# How a small binder meets the helices of a DUF4142 protein

What gives this target site its character? One arginine, charged yet flanked by nonpolar surface, meets both greasy and acidic side chains of the binder. The target is a DUF4142 domain-containing protein from Hymenobacter; the binder is a 94-residue minibinder.

Target sequence: MKTLPTLVFSLGLFLQQPSSLSAAPVRAAFAWQTSAAETAYTQLGNDAAAVVQRALGQTNDAAAIAILIGEGAKLQQRAQQLKPSYTQWISTLKPSQAEGVRRRVLSAGFTRYFGTLDTDPQLNNRIKQNPDLNKAIQNVMNTLGMAM

Starting binder sequence: MKIQKVKAFVGAKNISDPEDTNYIMQIFKLDDVRPADAKNDRDLAKKVMERVDEIYKESGEALRVEFVIVFIFDENNKLLREIGPYFRKSLKKR

Modelled complex:
Amino acid sequence: MKTLPTLVFSLGLFLQQPSSLSAAPVRAAFAWQTSAAETAYTQLGNDAAAVVQRALGQTNDAAAIAILIGEGAKLQQRAQQLKPSYTQWISTLKPSQAEGVRRRVLSAGFTRYFGTLDTDPQLNNRIKQNPDLNKAIQNVMNTLGMAM
Amino acid sequence: MKIQKVKAFVGAKNISDPEDTNYIMQIFKLDDVRPADAKNDRDLAKKVMERVDEIYKESGEALRVEFVIVFIFDENNKLLREIGPYFRKSLKKR
Repeated sequence: MKTLPTLVFSLGLFLQQPSSLSAAPVRAAFAWQTSAAETAYTQLGNDAAAVVQRALGQTNDAAAIAILIGEGAKLQQRAQQLKPSYTQWISTLKPSQAEGVRRRVLSAGFTRYFGTLDTDPQLNNRIKQNPDLNKAIQNVMNTLGMAM
Repeated sequence: MKIQKVKAFVGAKNISDPEDTNYIMQIFKLDDVRPADAKNDRDLAKKVMERVDEIYKESGEALRVEFVIVFIFDENNKLLREIGPYFRKSLKKR
């Protein structure tokens, strides 16, 4: 039997915002918000990748596009809801701290998924031959930029 | 000599609208950026950023790269390396 490469993909995250709250200075409160906002953006990215993966599991392109549009709209709402508090919080950080947050979020599995999405030749060909499918995937990916 | 392929996951900003704080995120296949021509990973990321900025200018888009993540593949599309993210300010060093 010809071996298949092991497929490892991230499922939706089960992370809860764990917190150990105390009567701490303002910086500790910012650290708690940092973790929640950072986790939420990382989860948004991983969920976007999962939506694309599930949509591309449909062999019918119209069905795949319908999933991408419907779930993409939900991801866009989440991004828009997160953006004000994340942006305000990021603006209070030193530049190196803000870069550290962005580096950690961008190092999540979704960037590797999107960067390697079309290494399967059949999938690459499918995307190239259907501009509407390609655009729908790009639109889901762009919801990630609305919150950073 | 091995053939290596480059793809980039980029985040770009709209430079014509300063109130637009969103990133545009895109994947580029960069056949004309060769890892062998770069001195190191940082230099490769800088070349990728510059090439994508050039593509935006050539297409008339008012976009500027703010970060890159570079993926390097062998001729069989096996991922060899992932480098980054590298941010524009870091790549334009003092």

That arginine is the target's R112. In the starting model, the binder's F71 and L79 lie against it and E82 forms a salt bridge with it. Nearby, the binder's F9 meets the target's F114, while K7 pairs with D118. No laboratory measurement stands behind any of this: the structures are modelled, and each effect is called from how a structure prediction model rates the interface.

## 1. F9N + F71W + F87T

What happens when F9 on strand 1, F71 on strand 3 and F87 in a loop become asparagine, tryptophan and threonine? Predicted binding is far weaker, so the starting design remains the current lead. F9 originally covers the target's T111, F114 and M141; F71 covers R112, G115 and T116; F87 covers E99, R102, R103 and L106. In the candidate, none of the three new residues is placed reliably. Losing two aromatic side chains to smaller, polar ones probably hurts, but the share of each edit is unknown.

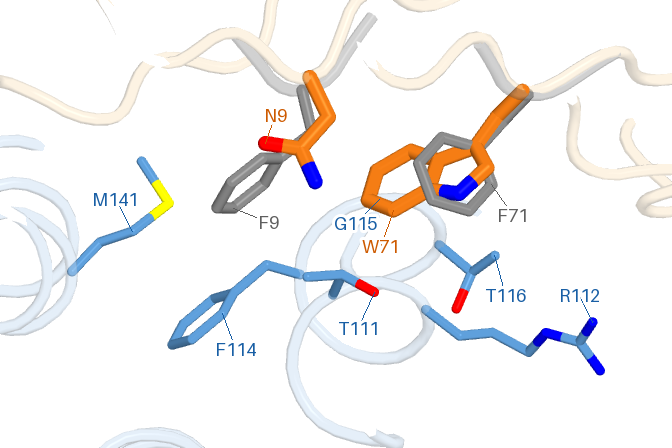
F9N and F71W, laid onto the earlier design's pose: old side chains gray, new ones orange, and target residues T111, R112, F114, G115, T116 and M141 blue. Only one of the repeated predictions is pictured each time, with dashes for its possible hydrogen bonds; the discussion ignores those that don't recur across predictions.

## 2. I24S + M25L + F67M

Can strand 2 take I24S and M25L while strand 3 takes F67M? Predicted binding is weaker, and the current lead stays. Residue 24 is only marginally near the target's N142 before and after. L25 keeps its backbone hydrogen bond to N142 and adds one to Q138; it gains contact with M141 but loses M148. M67 still meets L106. These contacts don't explain the decline.

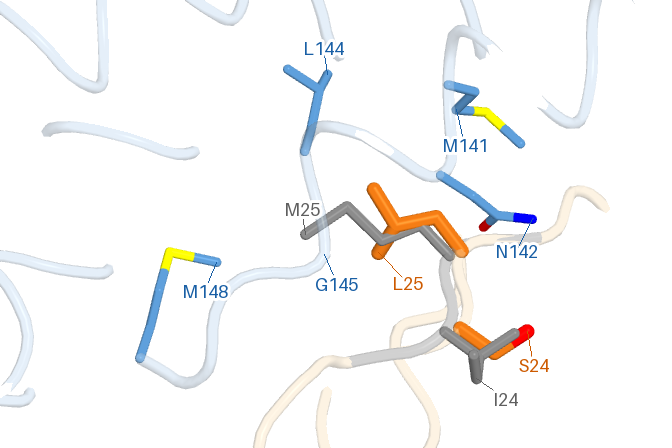
I24S and M25L, with target residues M141, N142, L144, G145 and M148.

## 3. Y23L + I69V + E82Q

What do a leucine in the loop at 23, a valine on strand 3 and a neutral glutamine on strand 4 do together? Predicted binding is stronger, and this candidate becomes the current lead. L23 keeps the backbone pairing with the target's G145 and the contact with G145 and M148. V69 still touches T111. Q82 exchanges the salt bridge with R112 for a hydrogen bond, and F71 now also reaches T111. The interface is largely preserved, so the contacts don't show which edit helps.

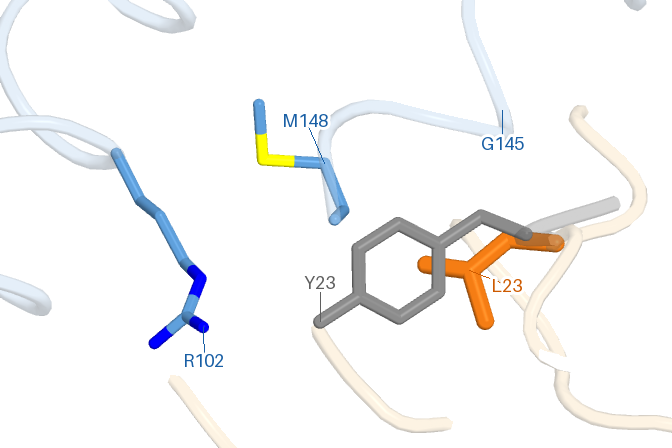
Y23L, with target residues R102, G145 and M148.

## 4. V10T + R34F + I72V

Do edits on strand 1, in a loop and on strand 3 matter when those residues don't steadily touch the target? Predicted binding is about the same, so these edits are not carried forward. Positions 10, 34 and 72 lack steady target contacts both before and after. That probably explains the small effect, even though R34F removes a charge.

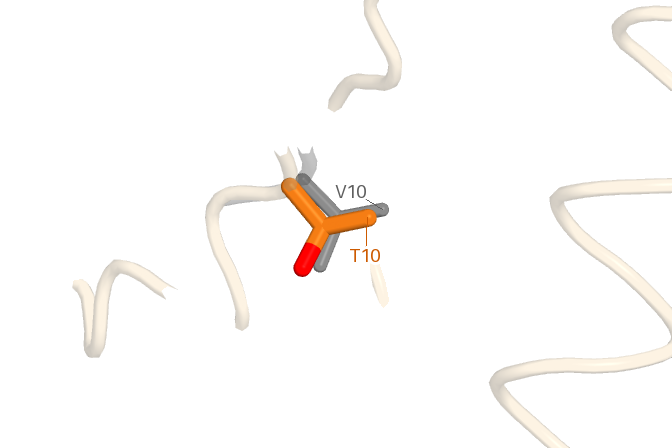
V10T, with no target residue close enough to be drawn.

## 5. Q26K + L30V + K92L

What follows from a lysine on strand 2, a valine in a loop and a leucine on helix 2? Predicted binding is stronger, and all three edits enter the current lead. K26 stays at the edge of contact with the target's Q138 and M141, as Q26 did. Residues 30 and 92 have no steady target contact in either version. N77 newly touches T119, but nothing here clearly accounts for the gain.

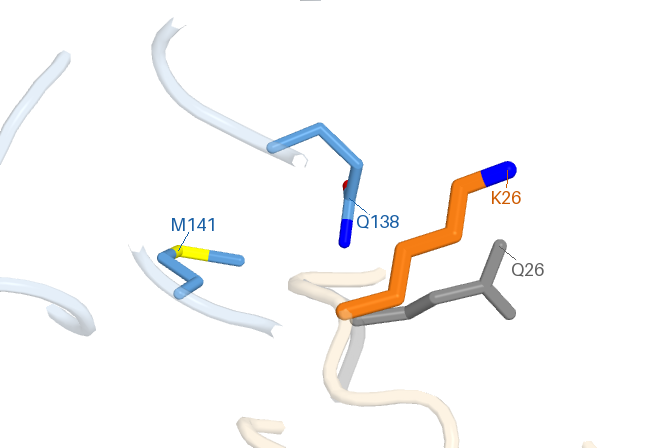
Q26K, with target residues Q138 and M141.

## 6. F67N + F73Q + P85H

How does the site respond to polar residues at F67 and F73 on strand 3, with histidine replacing P85 in a loop? Predicted binding is far weaker; the current lead is unchanged. F67 rests against the target's L106 and M148, and F73 against T116 and T119; N67 and Q73 keep only marginal contact with them. H85 holds on to R103 and L106 and adds a backbone hydrogen bond to R103. The likely cost is aromatic surface at 67 and 73, though the edits are not separated.

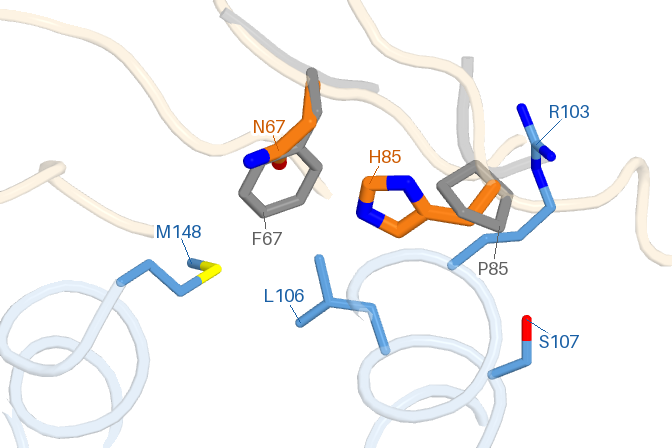
F67N and P85H, with target residues R103, L106, S107 and M148.

## 7. M25F + K26E + F87D

What if strand 2 carries phenylalanine and glutamate, and the loop residue F87 becomes an acid? Predicted binding is weaker, and the current lead stands. F25 keeps its backbone hydrogen bond to the target's N142 but loses the one to Q138, while gaining contact with M148. E26 remains only near M141. D87 forms a salt bridge with R102, yet it sits near the like-charged E99 and gives up R103 and L106. That repulsion may offset the new salt bridge. Extra contacts from F67 to R102 and F71 to T116 don't rescue the candidate.

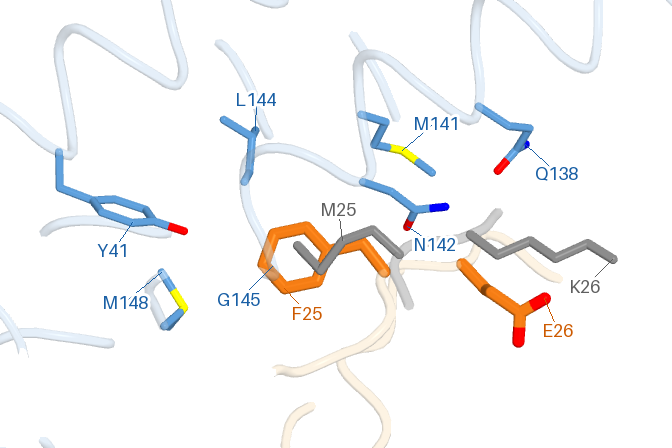
M25F and K26E, with target residues Y41, Q138, M141, N142, L144, G145 and M148.

## 8. F71N + N77F + Q82E

Can an acid at 82 and a ring at 77 accompany the loss of the ring at 71? Predicted binding is far weaker, so the current lead holds. F71 covers the target's T111, R112 and G115, whereas N71 only grazes G115 and T116. F77 still meets T119, E82 restores the salt bridge with R112, and M25 gains M148. Losing aromatic surface at 71 plausibly outweighs these contacts, but the edits arrive together.

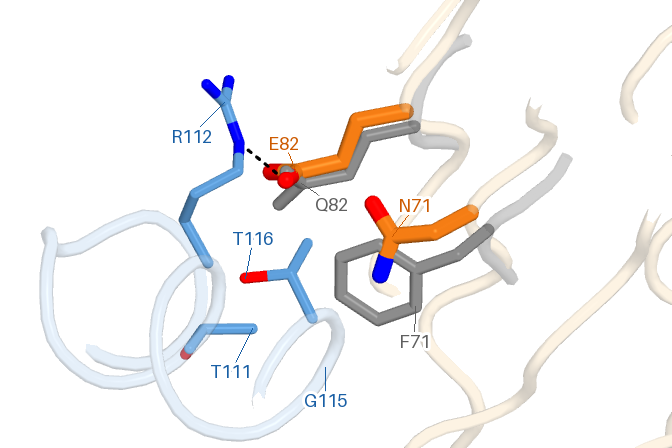
F71N and Q82E, with target residues T111, R112, G115 and T116.

## 9. K7M + L79P + Q82M

What becomes of the polar contacts when K7 on strand 1 and Q82 on strand 4 turn into methionine, and L79 in a loop into proline? Predicted binding is far weaker, and the current lead remains. M7 touches the target's D118 but cannot keep the salt bridge. P79 loses contact with R112, and M82 trades its hydrogen bond with R112 for contact with T111. F71 gains T116. The lost charge pairing at D118 is one likely contributor.

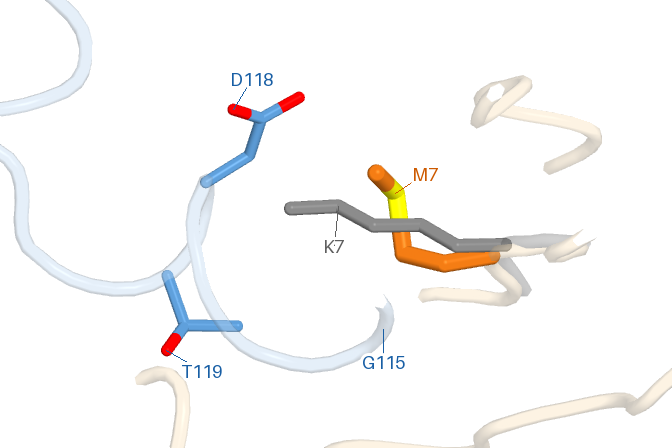
K7M, with target residues G115, D118 and T119.

## 10. M25Y + K26Q + F71Q

Can new hydrogen bonds replace nonpolar contact on strands 2 and 3? Predicted binding is far weaker; the current lead is kept. Y25 bonds to the target's Y41 and keeps its backbone bond to N142, but loses the one to Q138. Q26 is only near M141. Q71 bonds to the backbone of T111 and still meets G115, but leaves R112. K7 gains a bond to the backbone of G115, while V69 loses T111. Glutamine's polar side chain is probably a poor substitute for the ring at 71.

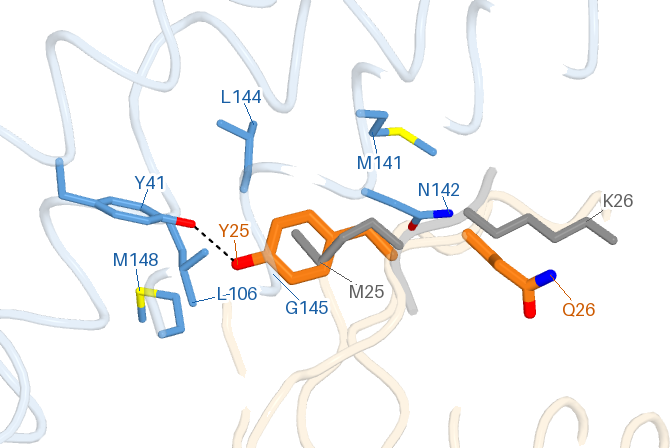
M25Y and K26Q, with target residues Y41, L106, M141, N142, L144, G145 and M148.

## 11. I24S + K26E + F71V

Is a nonpolar side chain at 71 enough if it is smaller and strand 2 also carries I24S and K26E? Predicted binding is far weaker, and the current lead stays in place. V71 has no steady target contact, where F71 met T111, R112 and G115. S24 stays near N142 and E26 near Q138, both marginally. The pose shifts: F9 reaches F110 and L23 touches G145, while V69 loses T111, F73 loses T116 and N77 loses T119. Valine is probably too small to replace the ring.

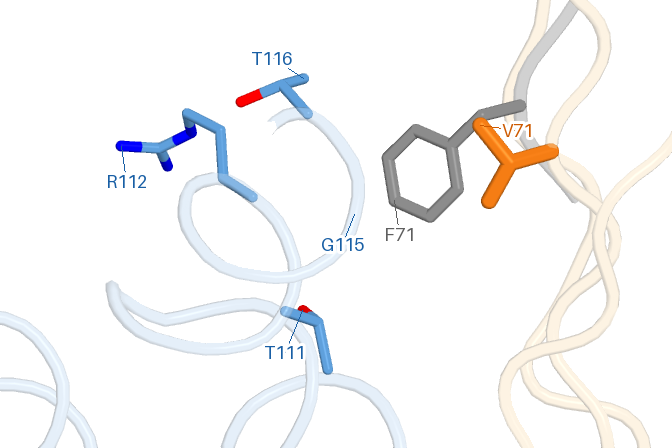
F71V, with target residues T111, R112, G115 and T116.

## 12. L23E + F67M + P85R

What happens with an acid at loop position 23, methionine at 67 and arginine at 85? Predicted binding is far weaker, leaving the current lead as it was. E23 keeps the backbone pairing with the target's G145 and contact with M148. M67 retains L106 but loses M148. R85 still meets R103 and L106, adds S107, and gains hydrogen bonds to S107 and, through its backbone, to R103. Placing its positive charge near R103 may be unfavorable despite those added contacts.

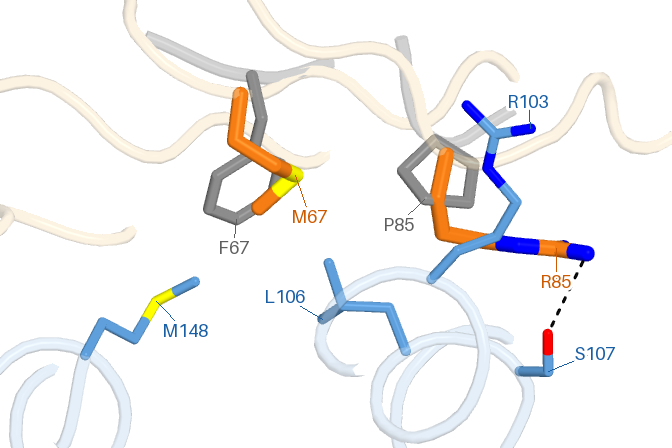
F67M and P85R, with target residues R103, L106, S107 and M148.

## 13. L23M + F67I + F73I

Do other nonpolar side chains serve at 23, 67 and 73? Predicted binding is weaker, so the current lead persists. M23 keeps the backbone pairing with the target's G145 and touches both G145 and M148. I67 retains L106 and M148, but I73 keeps T119 and loses T116. K7 gains T119 and F71 gains T116, while S90 loses its hydrogen bond to E99. The missing aromatic rings may matter, though these contacts don't isolate a cause.

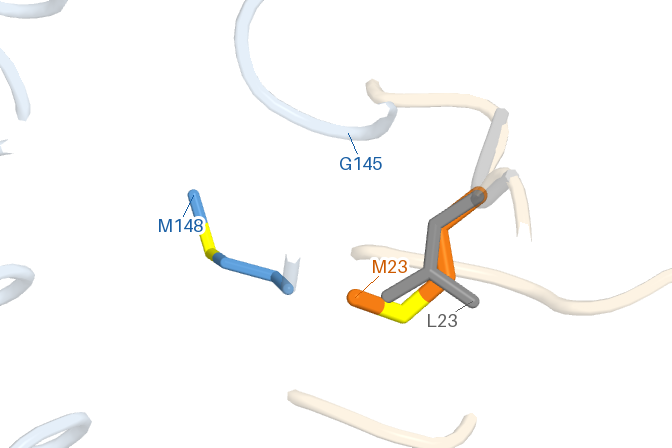
L23M, with target residues G145 and M148.

## 14. K7P + L79I + F87K

What if proline replaces K7, isoleucine replaces L79 and lysine replaces F87? Predicted binding is far weaker, and the current lead does not change. The modelled pose is different. P7 touches the target's F114 instead of pairing with D118, I79 meets T111 rather than R112, and K87 has no steady target contact. A positive charge at 87 is probably unwelcome beside R102 and R103, but the changed pose blurs each edit's role.

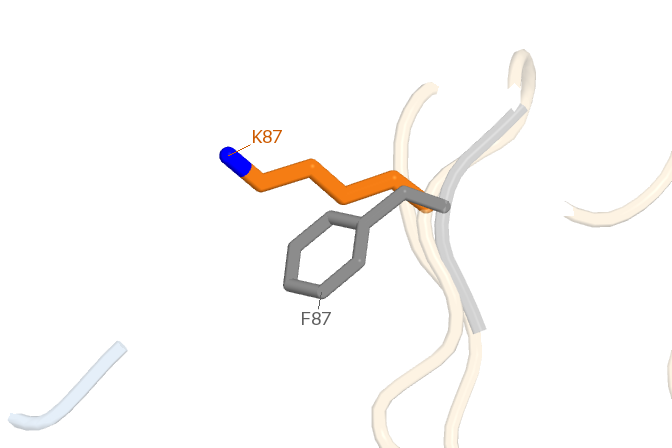
F87K, with the old binder laid onto the new pose and no target residue close enough to be drawn.

## 15. L23K + I24G + V69F

Can a larger ring at 69 accompany lysine at 23 and glycine at 24? Predicted binding is far weaker, and the current lead is retained. K23 loses the backbone pairing with the target's G145 and is only marginally near N142 and G145. G24 is similarly peripheral. F69 keeps T111 and adds L106, and F71 gains T116. Elsewhere, N22 loses its bond to K83, and M25 loses M141 and its backbone bond to N142. Charged K23 probably suits nonpolar M148 less well than leucine does.

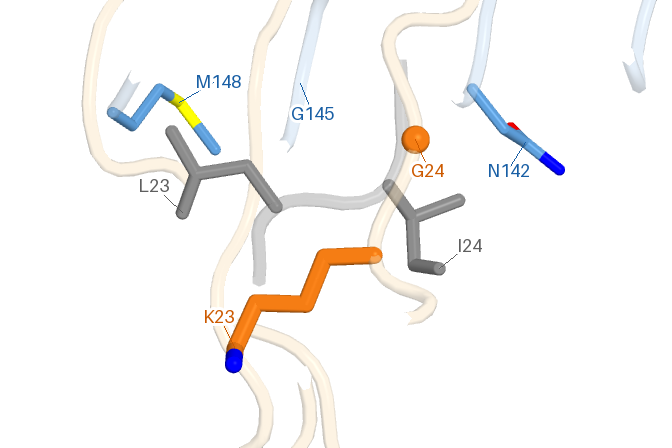
L23K and I24G, with target residues N142, G145 and M148.

## Which design leads, and what does this target want?

The overall best is the candidate from the fifth trial. It combines Y23L, I69V, E82Q, Q26K, L30V and K92L, and its predicted binding is far stronger than the starting design's.

Final binder sequence: MKIQKVKAFVGAKNISDPEDTNLIMKIFKVDDVRPADAKNDRDLAKKVMERVDEIYKESGEALRVEFVVVFIFDENNKLLRQIGPYFRKSLLKR

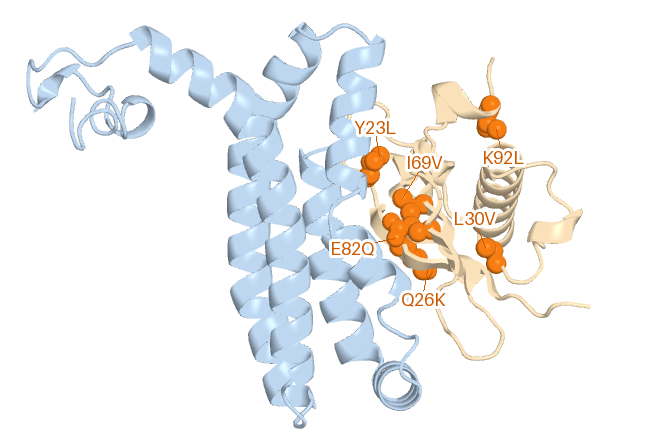
The whole final complex, with the target pale blue, the binder pale orange, and side chains that differ from the start as orange spheres.

The predictions favor aromatic side chains at 9, 67, 71, 73 and 87. F71 has the broadest support: tryptophan, asparagine, glutamine and valine all appear in far weaker candidates, though never alone. At 87, threonine, aspartate and lysine also accompany losses.

Around these rings, the predictions favor K7 for its salt bridge with the target's D118, and L79 beside R112. Q82 belongs to the best design, but its advantage over E82 is not isolated. L23 and M25 are the safest choices beside the 141–148 stretch, since every replacement tried in the lead falls in a weaker candidate. P85 also looks worth keeping: histidine and arginine gain contacts there without an overall gain.

What should a designer avoid? Chiefly, trading aromatic surface for small or polar side chains, breaking the D118 pairing, or counting a new hydrogen bond as sufficient compensation. Positions 10, 34 and 72 seem more tolerant. Because the edits come in groups, these are preferences to test singly, not settled rules.